A proline on one strand of the target lay beneath both helices of the binder, in a site that also held an arginine and two phenylalanines. The target was the methylated-DNA--protein-cysteine methyltransferase of Planctopirus, and the design was a 65-residue minibinder. All structures and binding outcomes here were computed, not measured.

Target sequence: MVVKTPARKLRTKESQLSLAIFPSGSQDAARSAGIISGEMIPYTITPTELGLLMVAGSSRGLLYVAMSGDAESLAEDFSRRFEKKGLQLGVRLTDSSASKLFHWTQQILEYLAGKLRDWSLPIDMQGTPFQQEVWEALRQIPYGETRTYAQLARNIGKPAAVRAVANACGANPLAIVIPCHRVIGSDGQLTGFRWGIERKAALLQLERVLAD

Starting binder: MIEKIIKIIKKEMEKLNKEMEKIIKKFSKKGGASKEDKEEHNRLQSEFYFLLDILQELKKIKAKQ

The binder's first helix ran from the target's Ile21 and Phe22, past Arg92, to that proline, Pro47. The second ran back by the target's Phe102 to the loop from Leu93 to Ser96. Every substitution was in the binder, and each mutant was built on and compared with the reference, the best design up to that point.

In the model, lysine 38 to glutamate rendered the binder far less sticky toward the target. The lysine, on the second helix, had rested against the target's Pro47 and Thr48 and formed a salt bridge with Glu49. The mutant could not be placed reliably, plausibly because the two glutamates repelled each other. The starting design remained the reference.

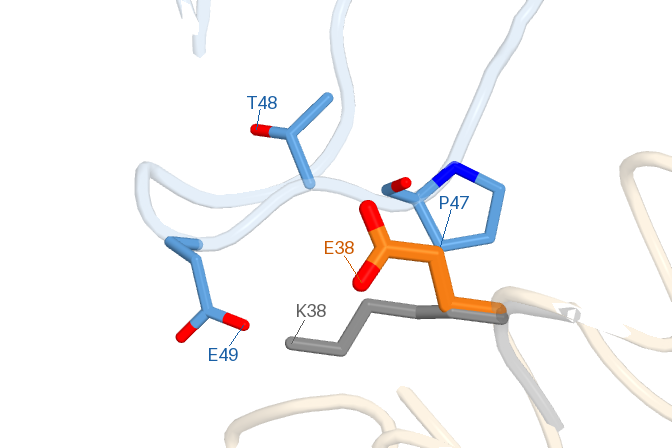
Lysine 38 to glutamate, overlaid on the earlier pose, with the old side chain gray, the new one orange and target Pro47, Thr48 and Glu49 blue. The close-ups each come from a single predicted structure, whose polar contacts are dashed; the discussion ignores those that don't recur across predictions.

Leucine 52 to tryptophan, aspartate 53 to proline and glutamine 56 to proline together greatly weakened predicted binding and were dropped. The leucine had touched the target's Leu93 and Ala98, while the other two had hydrogen-bonded to its Ser99. No dependable pose emerged. Proline lacks the backbone hydrogen that a helix needs, so the second helix may have been disrupted.

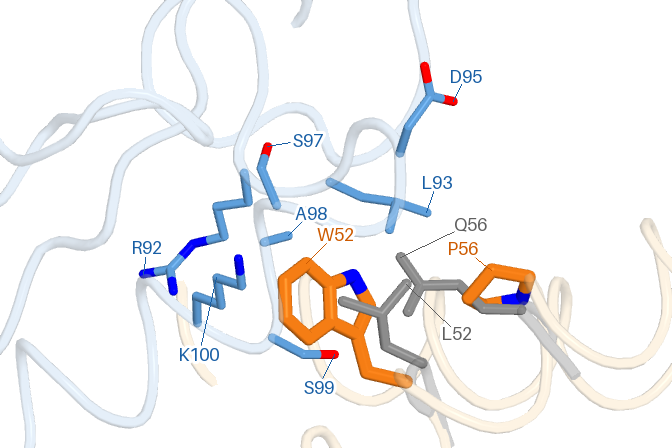
Leucine 52 to tryptophan and glutamine 56 to proline, overlaid on the earlier pose by target Leu93, Asp95 and Ser99.

Lysine 10 to phenylalanine, methionine 13 to valine, lysine 25 to histidine and phenylalanine 27 to asparagine were assessed together. The verdict was a large predicted loss, and the reference stood. Binder Phe27 had covered the target's Pro47, Gly51, Leu52 and Gly69, and binder Lys10 had leaned on Phe22; the others had little or no contact. A small amide probably replaced the ring poorly, but the mutant's placement was uncertain and no substitution was isolated.

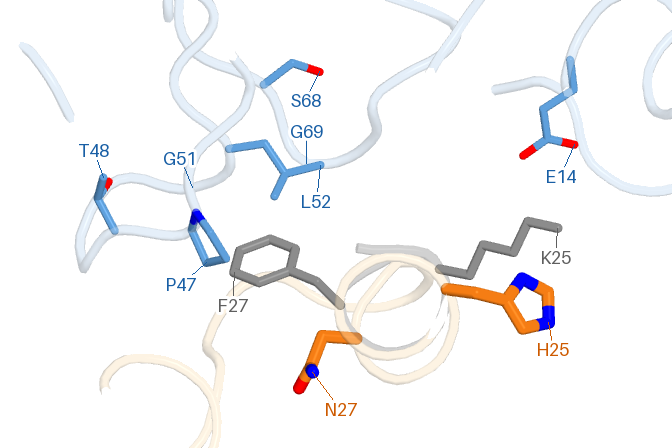
Phenylalanine 27 to asparagine and lysine 25 to histidine, overlaid on the earlier pose by target Pro47, Leu52 and Gly69.

Asparagine 17 to tyrosine, isoleucine 24 to valine, histidine 41 to threonine and glutamine 45 to glutamate made the modelled binder far less sticky and were discarded. The asparagine had hydrogen-bonded to the target's Arg92 and Leu19 backbone, the histidine to its Ile45 backbone and the glutamine to its Thr46. The isoleucine had lain against target Ile45 and Leu52. Disturbing so many hydrogen bonds at once may explain why no convincing pose remained.

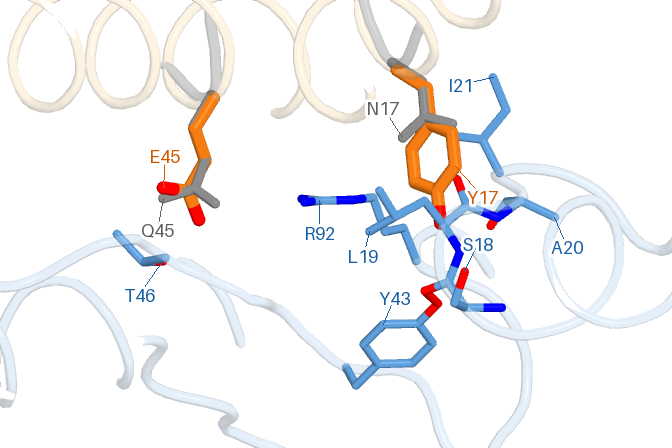
Asparagine 17 to tyrosine and glutamine 45 to glutamate, overlaid on the earlier pose by target Leu19, Thr46 and Arg92.

Leucine 52 to asparagine strengthened predicted binding, and this mutant became the reference. Where the leucine had met the target's Leu93 and Ala98, the asparagine touched Thr94 and hydrogen-bonded to the Asp95 backbone. Binder Gln56 exchanged its hydrogen bonds with target Asp95 and Ser99 for one with the Thr94 backbone. An amide appeared to suit the backbone groups available in this loop.

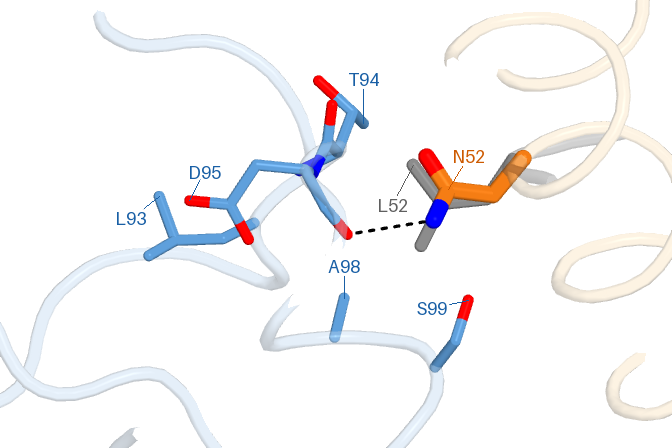
Leucine 52 to asparagine, with target Leu93, Thr94, Asp95 and Ala98.

For isoleucine 24 to asparagine, phenylalanine 27 to asparagine and asparagine 42 to phenylalanine, the computed verdict was a large loss, and none was kept. Binder Ile24 and Phe27 had together covered the target's Ile45, Pro47 and Leu52, whereas position 42 had only grazed Thr46. The mutant had no trustworthy pose, as might follow from putting polar amides against a hydrophobic patch.

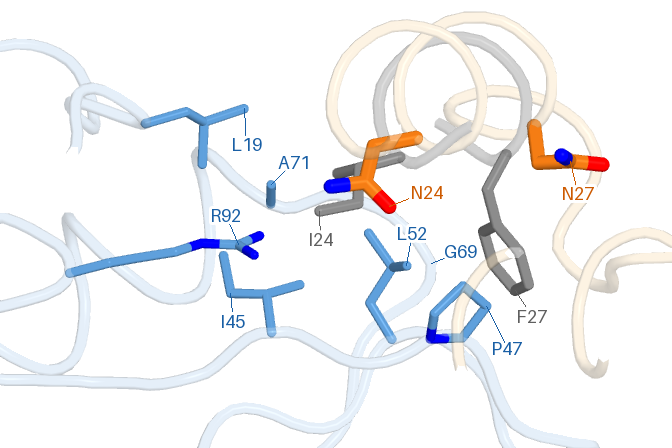
Isoleucine 24 and phenylalanine 27 each to asparagine, overlaid on the earlier pose by target Ile45, Pro47 and Leu52.

Phenylalanine 27 to leucine, lysine 38 to phenylalanine and aspartate 53 to tyrosine were predicted to leave the binder far less sticky, so the reference held. They removed the ring over the target's Pro47, the charge paired with its Glu49 and the carboxylate bonded to its Ser99. Without a reliable pose, the contacts could not show which mattered most.

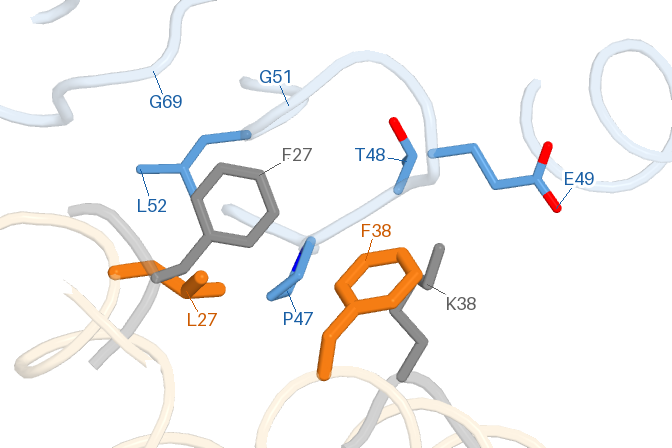
Phenylalanine 27 to leucine and lysine 38 to phenylalanine, with target Pro47, Glu49 and Leu52.

Isoleucine 8 to lysine, asparagine 17 to aspartate, asparagine 42 to glutamine and serine 46 to valine strengthened modelled binding, and all entered the reference. Binder Asp17 gave up the hydrogen bond to the target's Leu19 backbone, stayed against Ile21 and formed a salt bridge with Arg92. The valine pressed on target Phe102, which the serine had only brushed, and binder Phe48 gained contact with target Arg92. Positions 8 and 42 made little or no contact, so the charge pair and added packing seemed the likelier causes, though neither was tested alone.

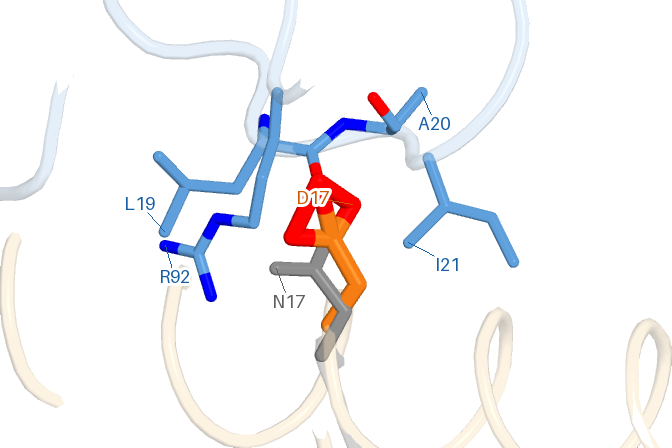
Asparagine 17 to aspartate, with target Leu19, Ile21 and Arg92.

Lysine 10 to isoleucine drew a neutral verdict in the prediction and was not adopted. The shorter side chain no longer reached the target's Phe22, and binder Phe48 left target Ile21. Neither contact appeared essential.

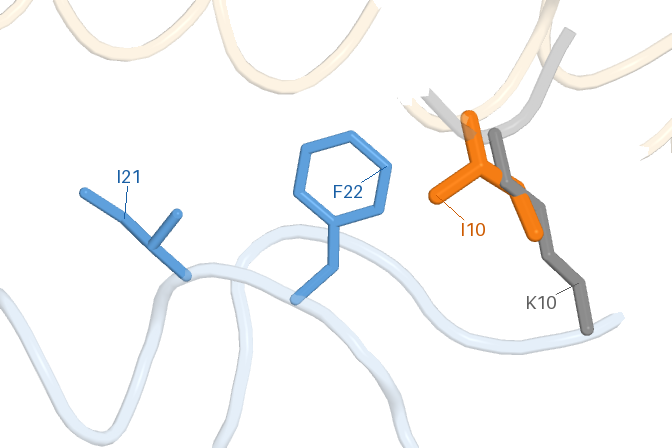
Lysine 10 to isoleucine, with target Ile21 and Phe22.

Aspartate 17 to glutamate, histidine 41 to tyrosine and asparagine 52 to histidine rendered the binder far less sticky in the model and were set aside. The glutamate scarcely met the target's Arg92, losing the salt bridge, and the first helix shed contacts with target Ile21, Phe22 and Thr94. Binder Tyr41 and His52 preserved the hydrogen bonds to the target backbone and even added contacts. Suspicion therefore fell on the longer acid, although the bulkier rings could also have contributed.

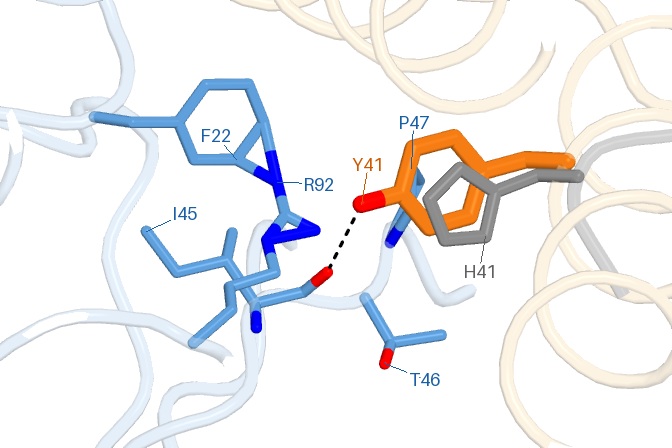
Histidine 41 to tyrosine, with target Ile45, Thr46 and Pro47.

Isoleucine 24 to valine, lysine 38 to isoleucine and lysine 59 to leucine strengthened computed binding and were carried forward. The valine kept the target's Ile45 and Leu52 but left Pro47, while the new isoleucine lay along Pro47, Thr48 and Glu49, so the salt bridge there was evidently dispensable. The leucine found no lasting partner. Elsewhere, binder Gln45 gained a hydrogen bond to target Gln106, and binder Leu55 reached target Phe22. The gain could not be assigned to any one substitution.

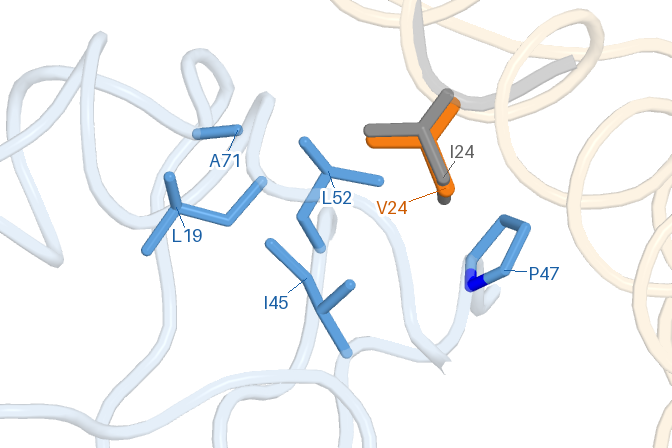
Isoleucine 24 to valine, with target Ile45, Pro47 and Leu52.

Methionine 1 to serine, glutamate 21 to glutamine and asparagine 52 to tryptophan were evaluated as a set. The predicted verdict was neutral, and the reference stayed. Positions 1 and 21 hardly engaged the target. In a shifted pose, the tryptophan spread over the target's Val91, Arg92, Leu93 and Ala98, but the asparagine's backbone bond, the salt bridge of binder Asp17 and the bond to target Gln106 were gone. New packing may have offset the lost polar contacts.

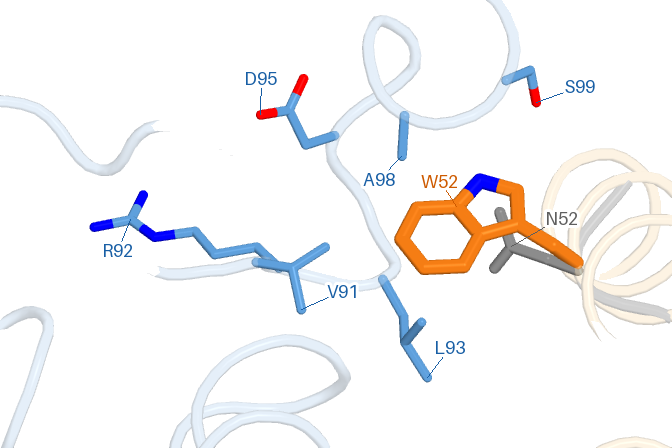
Asparagine 52 to tryptophan, with the old binder overlaid on the new pose by target Val91, Arg92, Leu93 and Ala98.

Glutamate 14 to tryptophan, aspartate 17 to alanine and isoleucine 38 to leucine made the predicted binder far less sticky and were rejected. The tryptophan kept the target's Phe22 but lost Ile21, the alanine could not pair with Arg92, and the leucine lost Glu49. The binder moved, taking its Gln45 and Val46 off target Phe102. The result again fitted a role for the aspartate without isolating it.

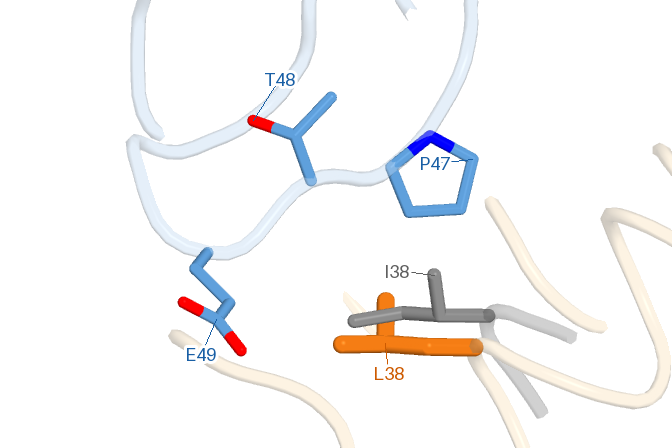
Isoleucine 38 to leucine, with target Pro47, Thr48 and Glu49.

Lysine 10 to methionine, glutamate 21 to serine and serine 28 to aspartate weakened predicted binding, leaving the reference in place. Binder Ser28 had hydrogen-bonded to the target's Ala71 backbone, whereas the aspartate only skimmed Gly69, perhaps repelled by the neighbouring target Asp70. The methionine met target Ile21 instead of Phe22, and position 21 stayed marginal. In the altered pose, binder Glu14 lost both target Ile21 and Phe22.

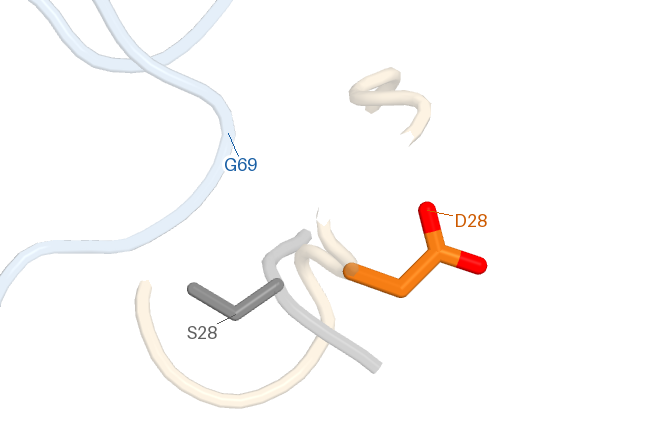
Serine 28 to aspartate, with the old binder overlaid on the new pose by target Gly69.

For valine 46 to isoleucine, the computed verdict was neutral, and the valine was retained. The larger side chain made only glancing contact with the target's Phe102, suggesting that close packing at this position was not critical.

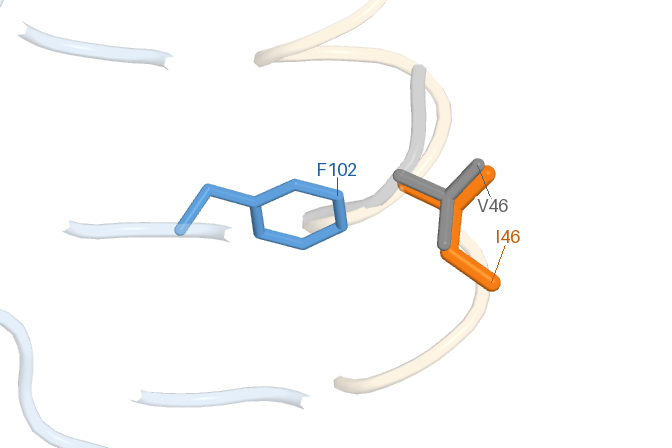
Valine 46 to isoleucine, with target Phe102.

The best design overall was the last reference, predicted to bind far better than the start. It carried Lys8, Asp17, Val24, Ile38, Gln42, Val46, Asn52 and Leu59.

Final binder: MIEKIIKKIKKEMEKLDKEMEKIVKKFSKKGGASKEDIEEHQRLQVEFYFLNDILQELLKIKAKQ

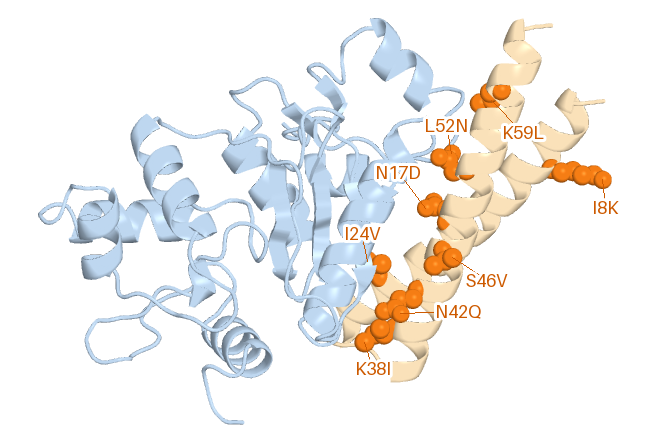
The whole final complex, with the target pale blue, the binder pale orange and side chains that differ from the start as orange spheres.

The predictions favored hydrophobic cover around the target's Pro47, Ile45 and Leu52, supplied by phenylalanine at binder position 27, valine or isoleucine at 24 and isoleucine or lysine at 38, with histidine at 41 alongside. They favored a short acid at 17 facing target Arg92, and an amide at 52 for the target's loop backbone, although tryptophan there was tolerated in one combination. Binder Gln45, Val46 and Tyr49 surrounded target Phe102, binder Glu14 lay against target Ile21 and Phe22, and binder Ser28, Asp53 and Gln56 provided hydrogen bonds at the edges.

The clearest thing to avoid was glutamate at 38, opposite target Glu49. The predictions also went against mutants with prolines in the second helix, asparagine at 24 or 27, aspartate at 28, or tyrosine, glutamate or alanine at 17, though each of these was seen only alongside other substitutions.